Nanobody mutations against a Stenotrophomonas DUF3757 domain-containing protein

An arginine stands on one strand of the site on this target, a DUF3757 domain-containing protein from Stenotrophomonas. The site's strands also present several leucines, and its loops carry a histidine, two aspartates and another arginine. Every structure and binding outcome described here came from computation, not experiment.

Target sequence: MKYVHGLLLLCLSTGVAGTAAAQEEHCPSPGSIRALPHGLYLVDDPGSPRWLGIAQGGVGGAVTGFASGIVRPHADDETIGFLHGCSYHLQRGEILLKHEDGNDLVALKNLPAWERKKGLFGIVYHECTGPAQVCRFSR

Starting nanobody: QVQLQESGGGLVQAGGSLRLSCAASGSIVSIAVMTWYRQAPGKQREWVATMLSEDMLKYASSVEGRFTLSRDNAKNTVYLQMNSLKPEDTAVYYCNLYRRGVDYWGQGTQVTVSS

This is the structural model for those sequences.
């Protein structure tokens, strides 16, 4: 028992490469979004990726809530797709925030939170309308 | 700790071009919001353009189509290419860097457009 415990500790120390397993991400919370002048929106929290958005036309104002996460499926595997972004309600309209790495390929996480939808012209996408923190994905 | 150094201003005739540079000390330009402002004598400071990323830029309507933002991350520098300059573009141009609630300002560079 004590000898086996010692061997497990050695295996854990040699397995430091497991740091790559901590890359699960989620849509930023509405409270983390900073409205900048001139219709600009930024998430810039320490230790997190940036999220960026530009409001157009009469769209703007304070962030009022999370709307959805949006992933466009990759043709062969519906659990993998291109991260379109995370959308939010504003006082006037909605804003899409883009991850700083753009429309990267991601794997959906917390699959029950993602609903397969068919939009205009039969285009398929995955939508997560739950709280932002349950709309999860990994790279 | 971030220091900004603007350059590229000068005197130019109407219709001419200038390229302003804003060089930052340290590797911050790729992860910051970069903004140009300008101020003519006796006027309020006016927003000109903002870069959130290389693909996410916004311009004031008075300069859109004539001014272009770009950056060189290796040099930690943002550029403002100013084409089709008008006498109304005459001002001191200021570079601003915004990161995590902190604004950093340059000293400004004078642009003078003669008619």
């Amino acid at each position: 028992m004590k000898y086996v415990h010692g061997l497990l500790l050695l295996c854990l120390s040699t397995g430091v490469a497991g740091t790559a397993a901590a890359q699960e991400e989620h849509c930023p919370s509405p409270g983390s979004i900073r409205a900048l002048p001139h219709g600009l929106y930024l998430v810039d929290d320490p230790g997190s990726p940036r999220w960026l958005g530009i409001a157009q036309g009469g769209v703007g104002g304070a962030v009022t809530g999370f709307a959805s996460g949006i992933v466009r499926p990759h043709a062969d595997d519906e659990t993998i797709g291109f991260l379109h972004g995370c959308s939010y309600h504003l006082q006037r309209g909605e804003i899409l925030l883009k991850h700083e790495d753009g429309n990267d390929l991601v794997a959906l996480k917390n699959l029950p939170a993602w609903e397969r939808k068919k939009g205009l012209f039969g285009i398929v996408y995955h939508e997560c309308t739950g709280p932002a923190q349950v709309c999860r994905f990994s790279r | 700790q971030v220091q900004l150094q603007e350059s590229g201003g000068g005197l130019v005739q109407a219709g001419g071009s200038l390229r302003l540079s804003c060089a930052a000390s340290g590797s911050i330009v790729s992860i910051a919001v970069m903004t140009w402002y300008r101020q003519a004598p006796g006027k309020q400071r006016e927003w000109v353009a903002t870069m959130l990323s290389e693909d996410m830029l916004k311009y004031a309507s008075s300069v859109e189509g004539r001014f272009t933002l770009s950056r060189d991350n290796a040099k930690n520098t943002v550029y403002l290419q100013m084409n089709s300059l008008k006498p109304e573009d005459t001002a001191v141009y200021y570079c601003n860097l915004y990161r995590r609630g902190v604004d950093y300002w340059g000293q400004g560079t004078q642009v003078t457009v003669s008619s």

Both chains are numbered sequentially, without an antibody scheme. All mutations are in the binder, and the starting nanobody served as the first lead.

L52D+Y98D+R99S was predicted to reduce affinity sharply. The binder's L52 had rested against target L40, L52 and I54, Y98 had hydrogen-bonded to target R34, and R99 had formed a salt bridge with target D44. The design could not be placed reliably, and no single mutation could be blamed.

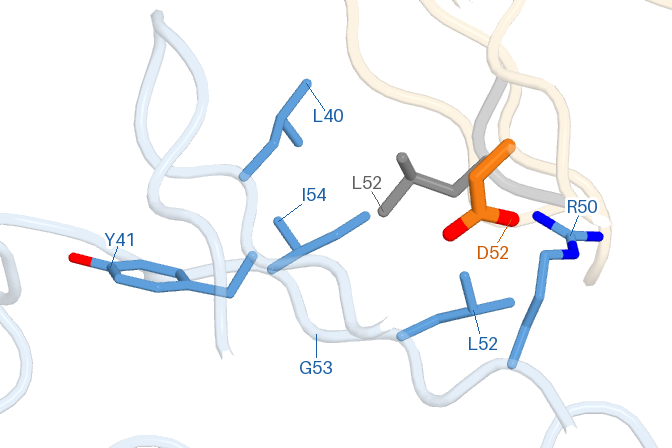
L52D overlaid on the earlier pose near target L40, L52 and I54, with the old side chain gray, the new one orange and target residues blue. In every panel, a dashed line is a polar contact in that particular model; some don't hold up in repeat predictions, and the text doesn't count them.

With Y98A, predicted affinity fell steeply and the binding pose became uncertain. This CDR3 tyrosine had both bonded to target R34 and covered target L36 and L42. Alanine was probably too small to do either.

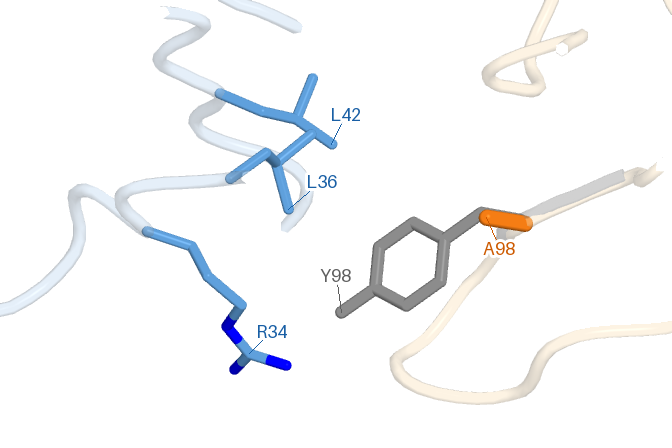
Y98A overlaid on the earlier pose near target R34, L36 and L42.

Swapping in R100V left an about equally good binder in the model, and the lead stood. Valine lost the arginine's hydrogen bonds to the backbone of target D44 and D45, but kept its own backbone bond to D44 and the contact with target P46. The positive charge appeared dispensable.

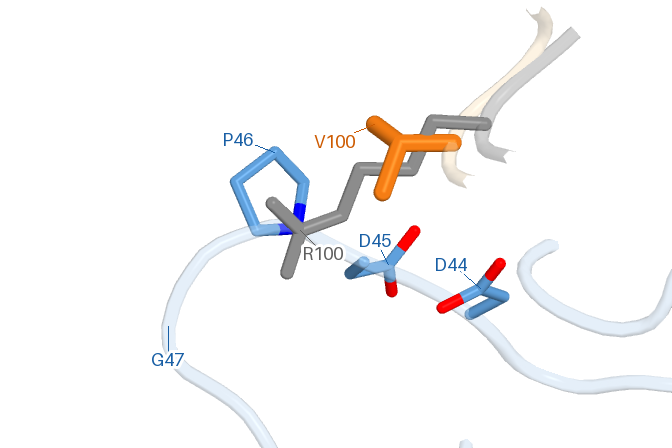
R100V beside target D44, D45 and P46.

Modelling suggested that T50N greatly loosened binding, leaving no dependable pose. This CDR2 threonine had touched target L40, and a more polar amide lacking its methyl group may have suited that leucine poorly.

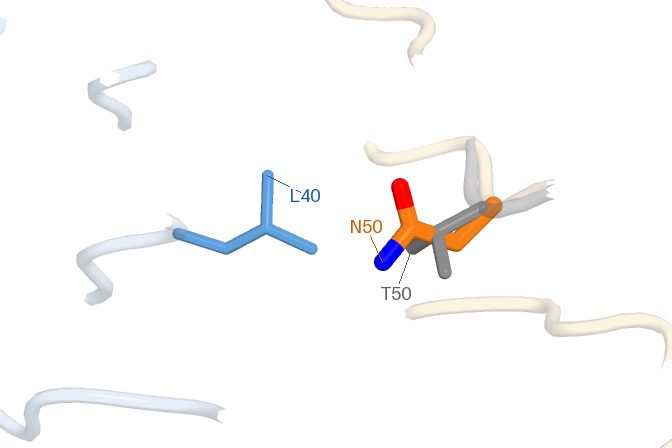
T50N overlaid on the earlier pose near target L40.

Following Y98E, the binder was expected to bind more tightly. Glutamate gave up the tyrosine's contacts with target L36 and L42 but turned the hydrogen bond with target R34 into a salt bridge, while binder R100 gained one with target D44. Charge pairing apparently outweighed the lost packing. This design became the current lead.

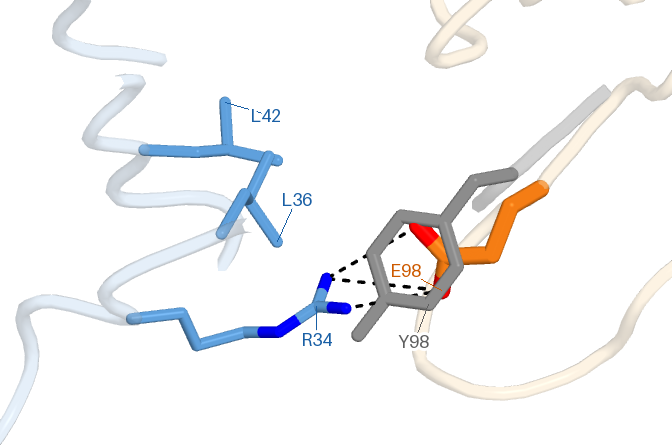
Y98E beside target R34, L36 and L42.

The predicted effect of S53L+E98Y+R100K was strongly negative. L53 pressed against target L52 and E100, where serine had only brushed the leucine. Tyrosine reduced the salt bridge with target R34 to a hydrogen bond, and lysine lost the arginine's bonds to target D44 and D45. The pose shifted, taking binder T50 and K58 off target L40, and the causes could not be separated.

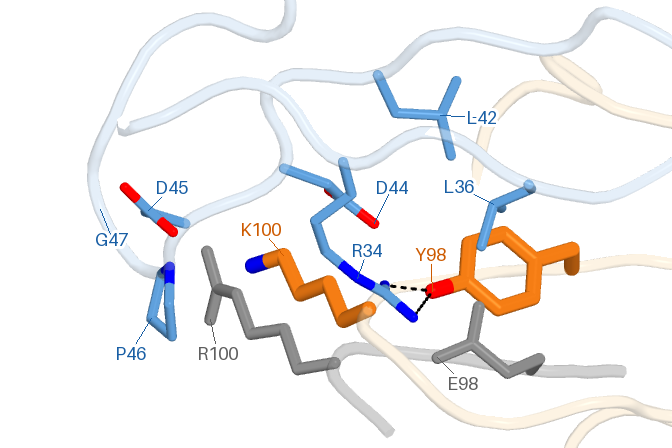
R100K and E98Y beside target R34, L42, D44 and P46.

L57K+E98D+R100Y, compared with the current lead, was predicted to enhance affinity. Aspartate preserved the salt bridge with target R34. Y100 lost the arginine's salt bridge but lay against target D44 and P46, with a backbone hydrogen bond to D44. Position 57 only grazed target I54 before and after. The gain belonged to the set, and all three were carried forward as the current lead.

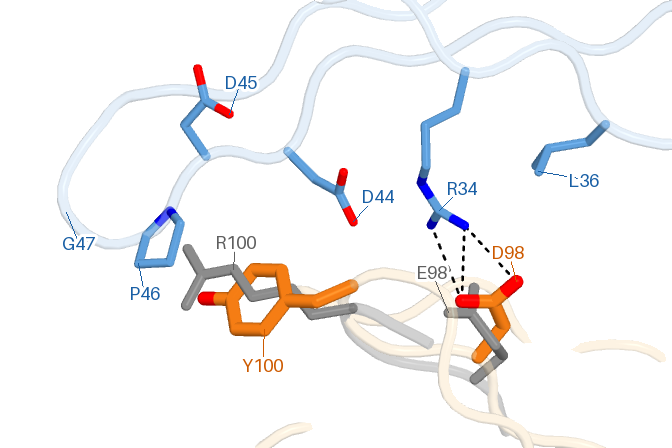
R100Y and E98D beside target R34, D44 and P46.

With L52E, computed affinity dropped heavily and no trustworthy pose emerged. This CDR2 leucine had nestled against target L40 and L52, where burying a carboxylate would probably be costly.

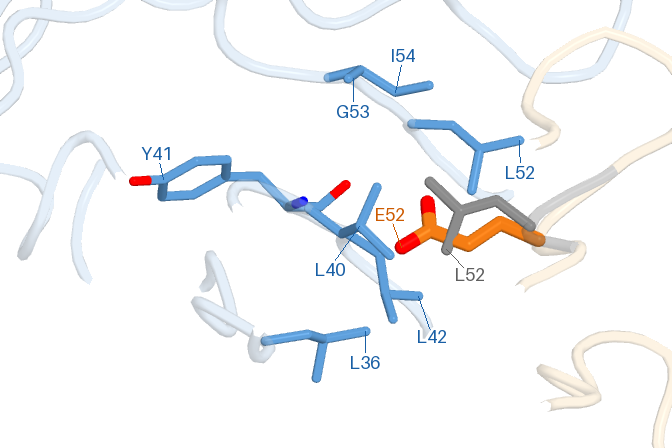
L52E overlaid on the earlier pose near target L40, L52 and I54.

Introducing D55S gave a stronger predicted binder, which became the current lead. Neither residue at this CDR2 position touched the target consistently. Binder K58 regained a hydrogen bond to the backbone of target A55, lost with the previous lead's mutations, so the benefit may have been indirect.

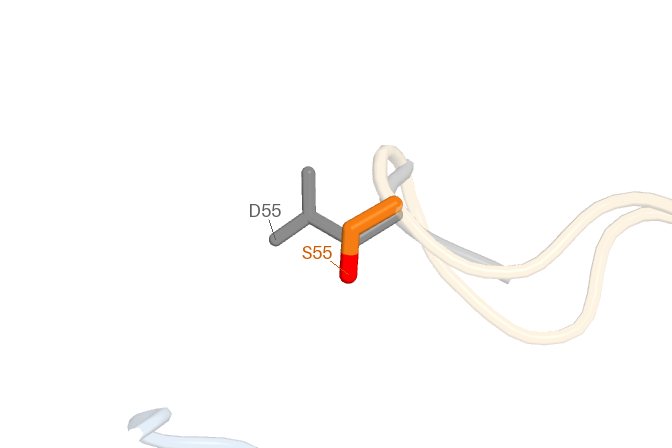
D55S, with no target residue close enough to draw.

The model indicated that L52F+Y100F+G101R loosened binding drastically, and it found no credible pose. The mutations enlarged the leucine facing target L40 and L52, removed the hydroxyl from the tyrosine along target D44 to P46, and put a bulky cation where glycine had skimmed target R34 and D44. This design alone could not apportion the loss.

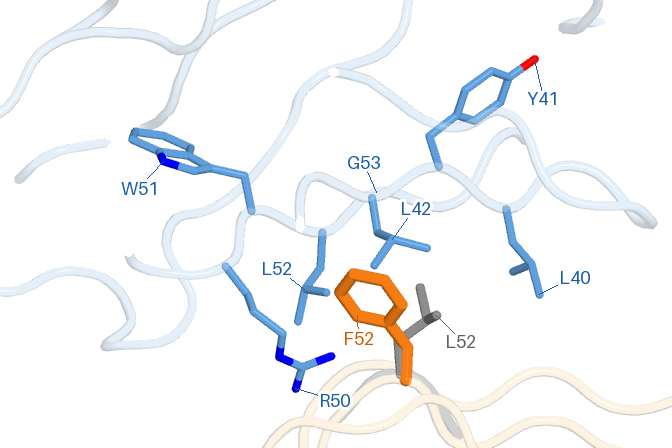
L52F overlaid on the earlier pose near target L40, R50 and L52.

Following L52F alone, the binder was again expected to bind far less tightly, with its placement unresolved. This mutation was therefore enough to account for the preceding loss. Since both an aromatic ring and an acid fared badly, the space beside target L40 and L52 seemed to require leucine's shape as well as its hydrophobicity.

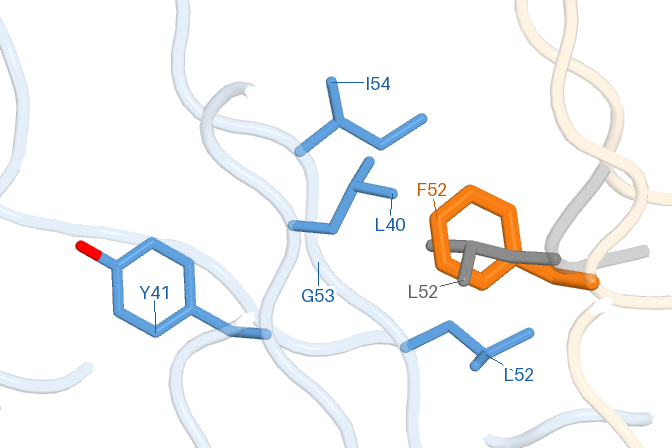
L52F near target L40, L52 and I54.

The computed effect of I28T was essentially neutral, and it was not kept. Neither side chain at this CDR1 position made lasting contact with the target.

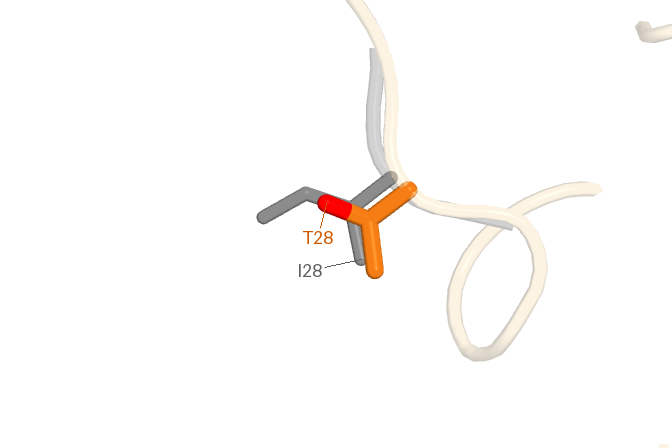
I28T, with no target residue close enough to draw.

K58L+Y100I+G101N was predicted to reduce affinity severely, and no convincing complex formed. K58 had hydrogen-bonded to the backbone of target H38 and A55, which a leucine side chain cannot do. That was a plausible cause, but the tyrosine against target P46 and the neighbouring glycine changed too.

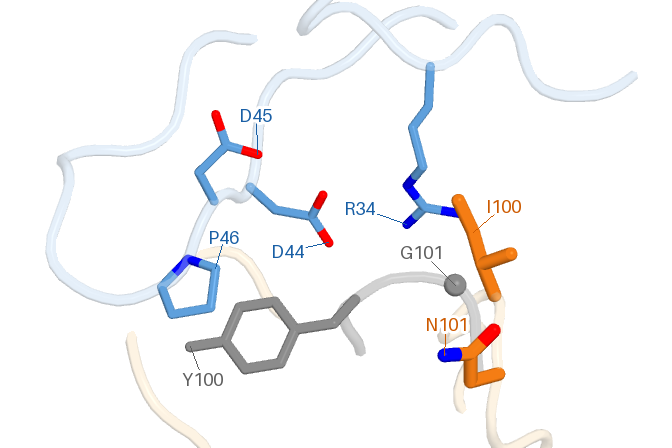
Y100I and G101N overlaid on the earlier pose near target R34, D44 and P46.

With D98M, modelled affinity fell. Methionine lay against target R34 and L36 and removed a like-charge pairing with target D44, but this apparently did not repay the lost salt bridge with R34.

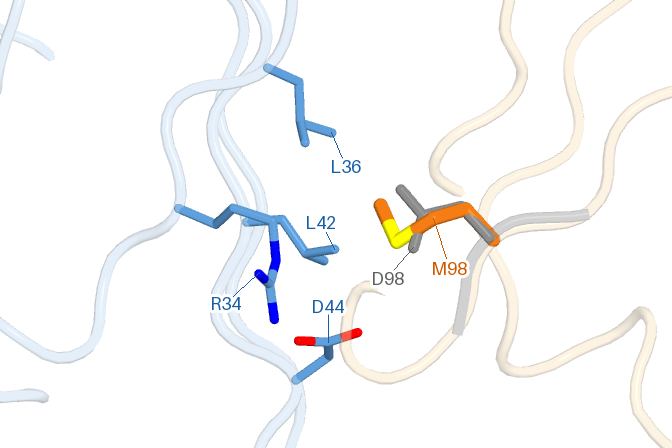
D98M beside target R34, L36 and D44.

Substituting S53N left a much weaker predicted binder. Serine had made only glancing contact with target R50 and L52, whereas asparagine settled against L52. Binder K58 lost contact with target I54, and binder R71 came near the like charge of target R50, although binder I31 gained a backbone bond to it. These changes did not clearly explain so large a drop, but the earlier S53L combination was also consistent with limited room here.

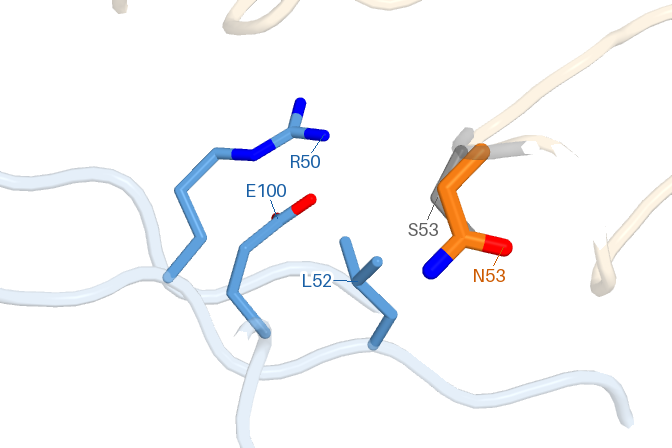
S53N beside target R50, L52 and E100.

The modelled complex suggested that D98Y loosened binding. The original tyrosine recovered its contacts with target L36 and L42, and binder R99 again formed a salt bridge with target D44, but target R34 received only a hydrogen bond. As with methionine, extra packing seemed a poor exchange for the acid.

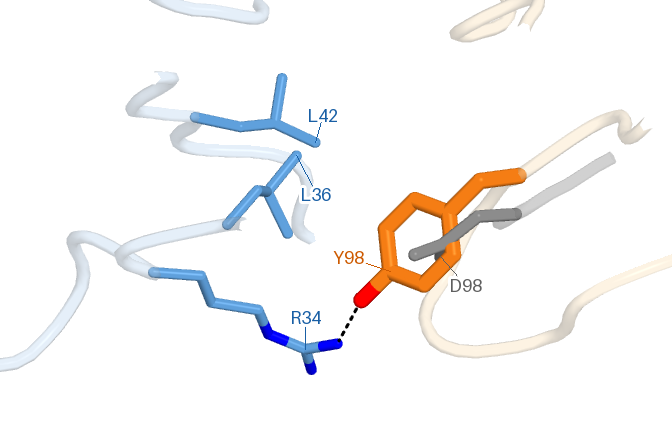
D98Y beside target R34, L36 and L42.

The best design overall carried D55S+L57K+Y98D+R100Y relative to the start. It was predicted to bind far better than the starting nanobody, with a confidently modelled interface.

Final nanobody: QVQLQESGGGLVQAGGSLRLSCAASGSIVSIAVMTWYRQAPGKQREWVATMLSESMKKYASSVEGRFTLSRDNAKNTVYLQMNSLKPEDTAVYYCNLDRYGVDYWGQGTQVTVSS

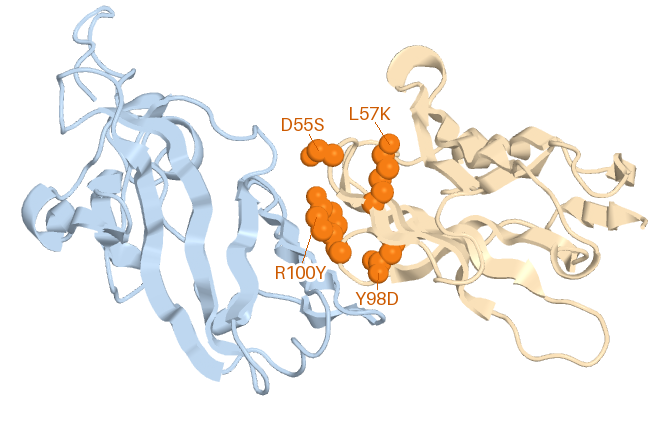
The whole final complex, with the target pale blue, the binder pale orange and side chains that differ from the start as orange spheres.

For this target, the predictions favor a hydrophobic CDR2 contact supported by a CDR3 salt bridge. Binder position 98 did best with an acid facing target R34, while leucine at 52 and threonine at 50 suited the patch around target L40. K58 reached the backbone of target H38 and A55, though it was never mutated alone. Position 100 held the target's D44 to P46 loop through a backbone bond and packing, with tyrosine in the best design and no apparent need for a cation. Binder S30, V33, W47 and M56 completed the interface at target R50, L36, H38 and L52, respectively, but went untested.

The predictions also favor serine at binder positions 53 and 55. They argue against acids or phenylalanine at 52, asparagine at 50, larger side chains at 53, and uncharged residues at 98, especially one as small as alanine.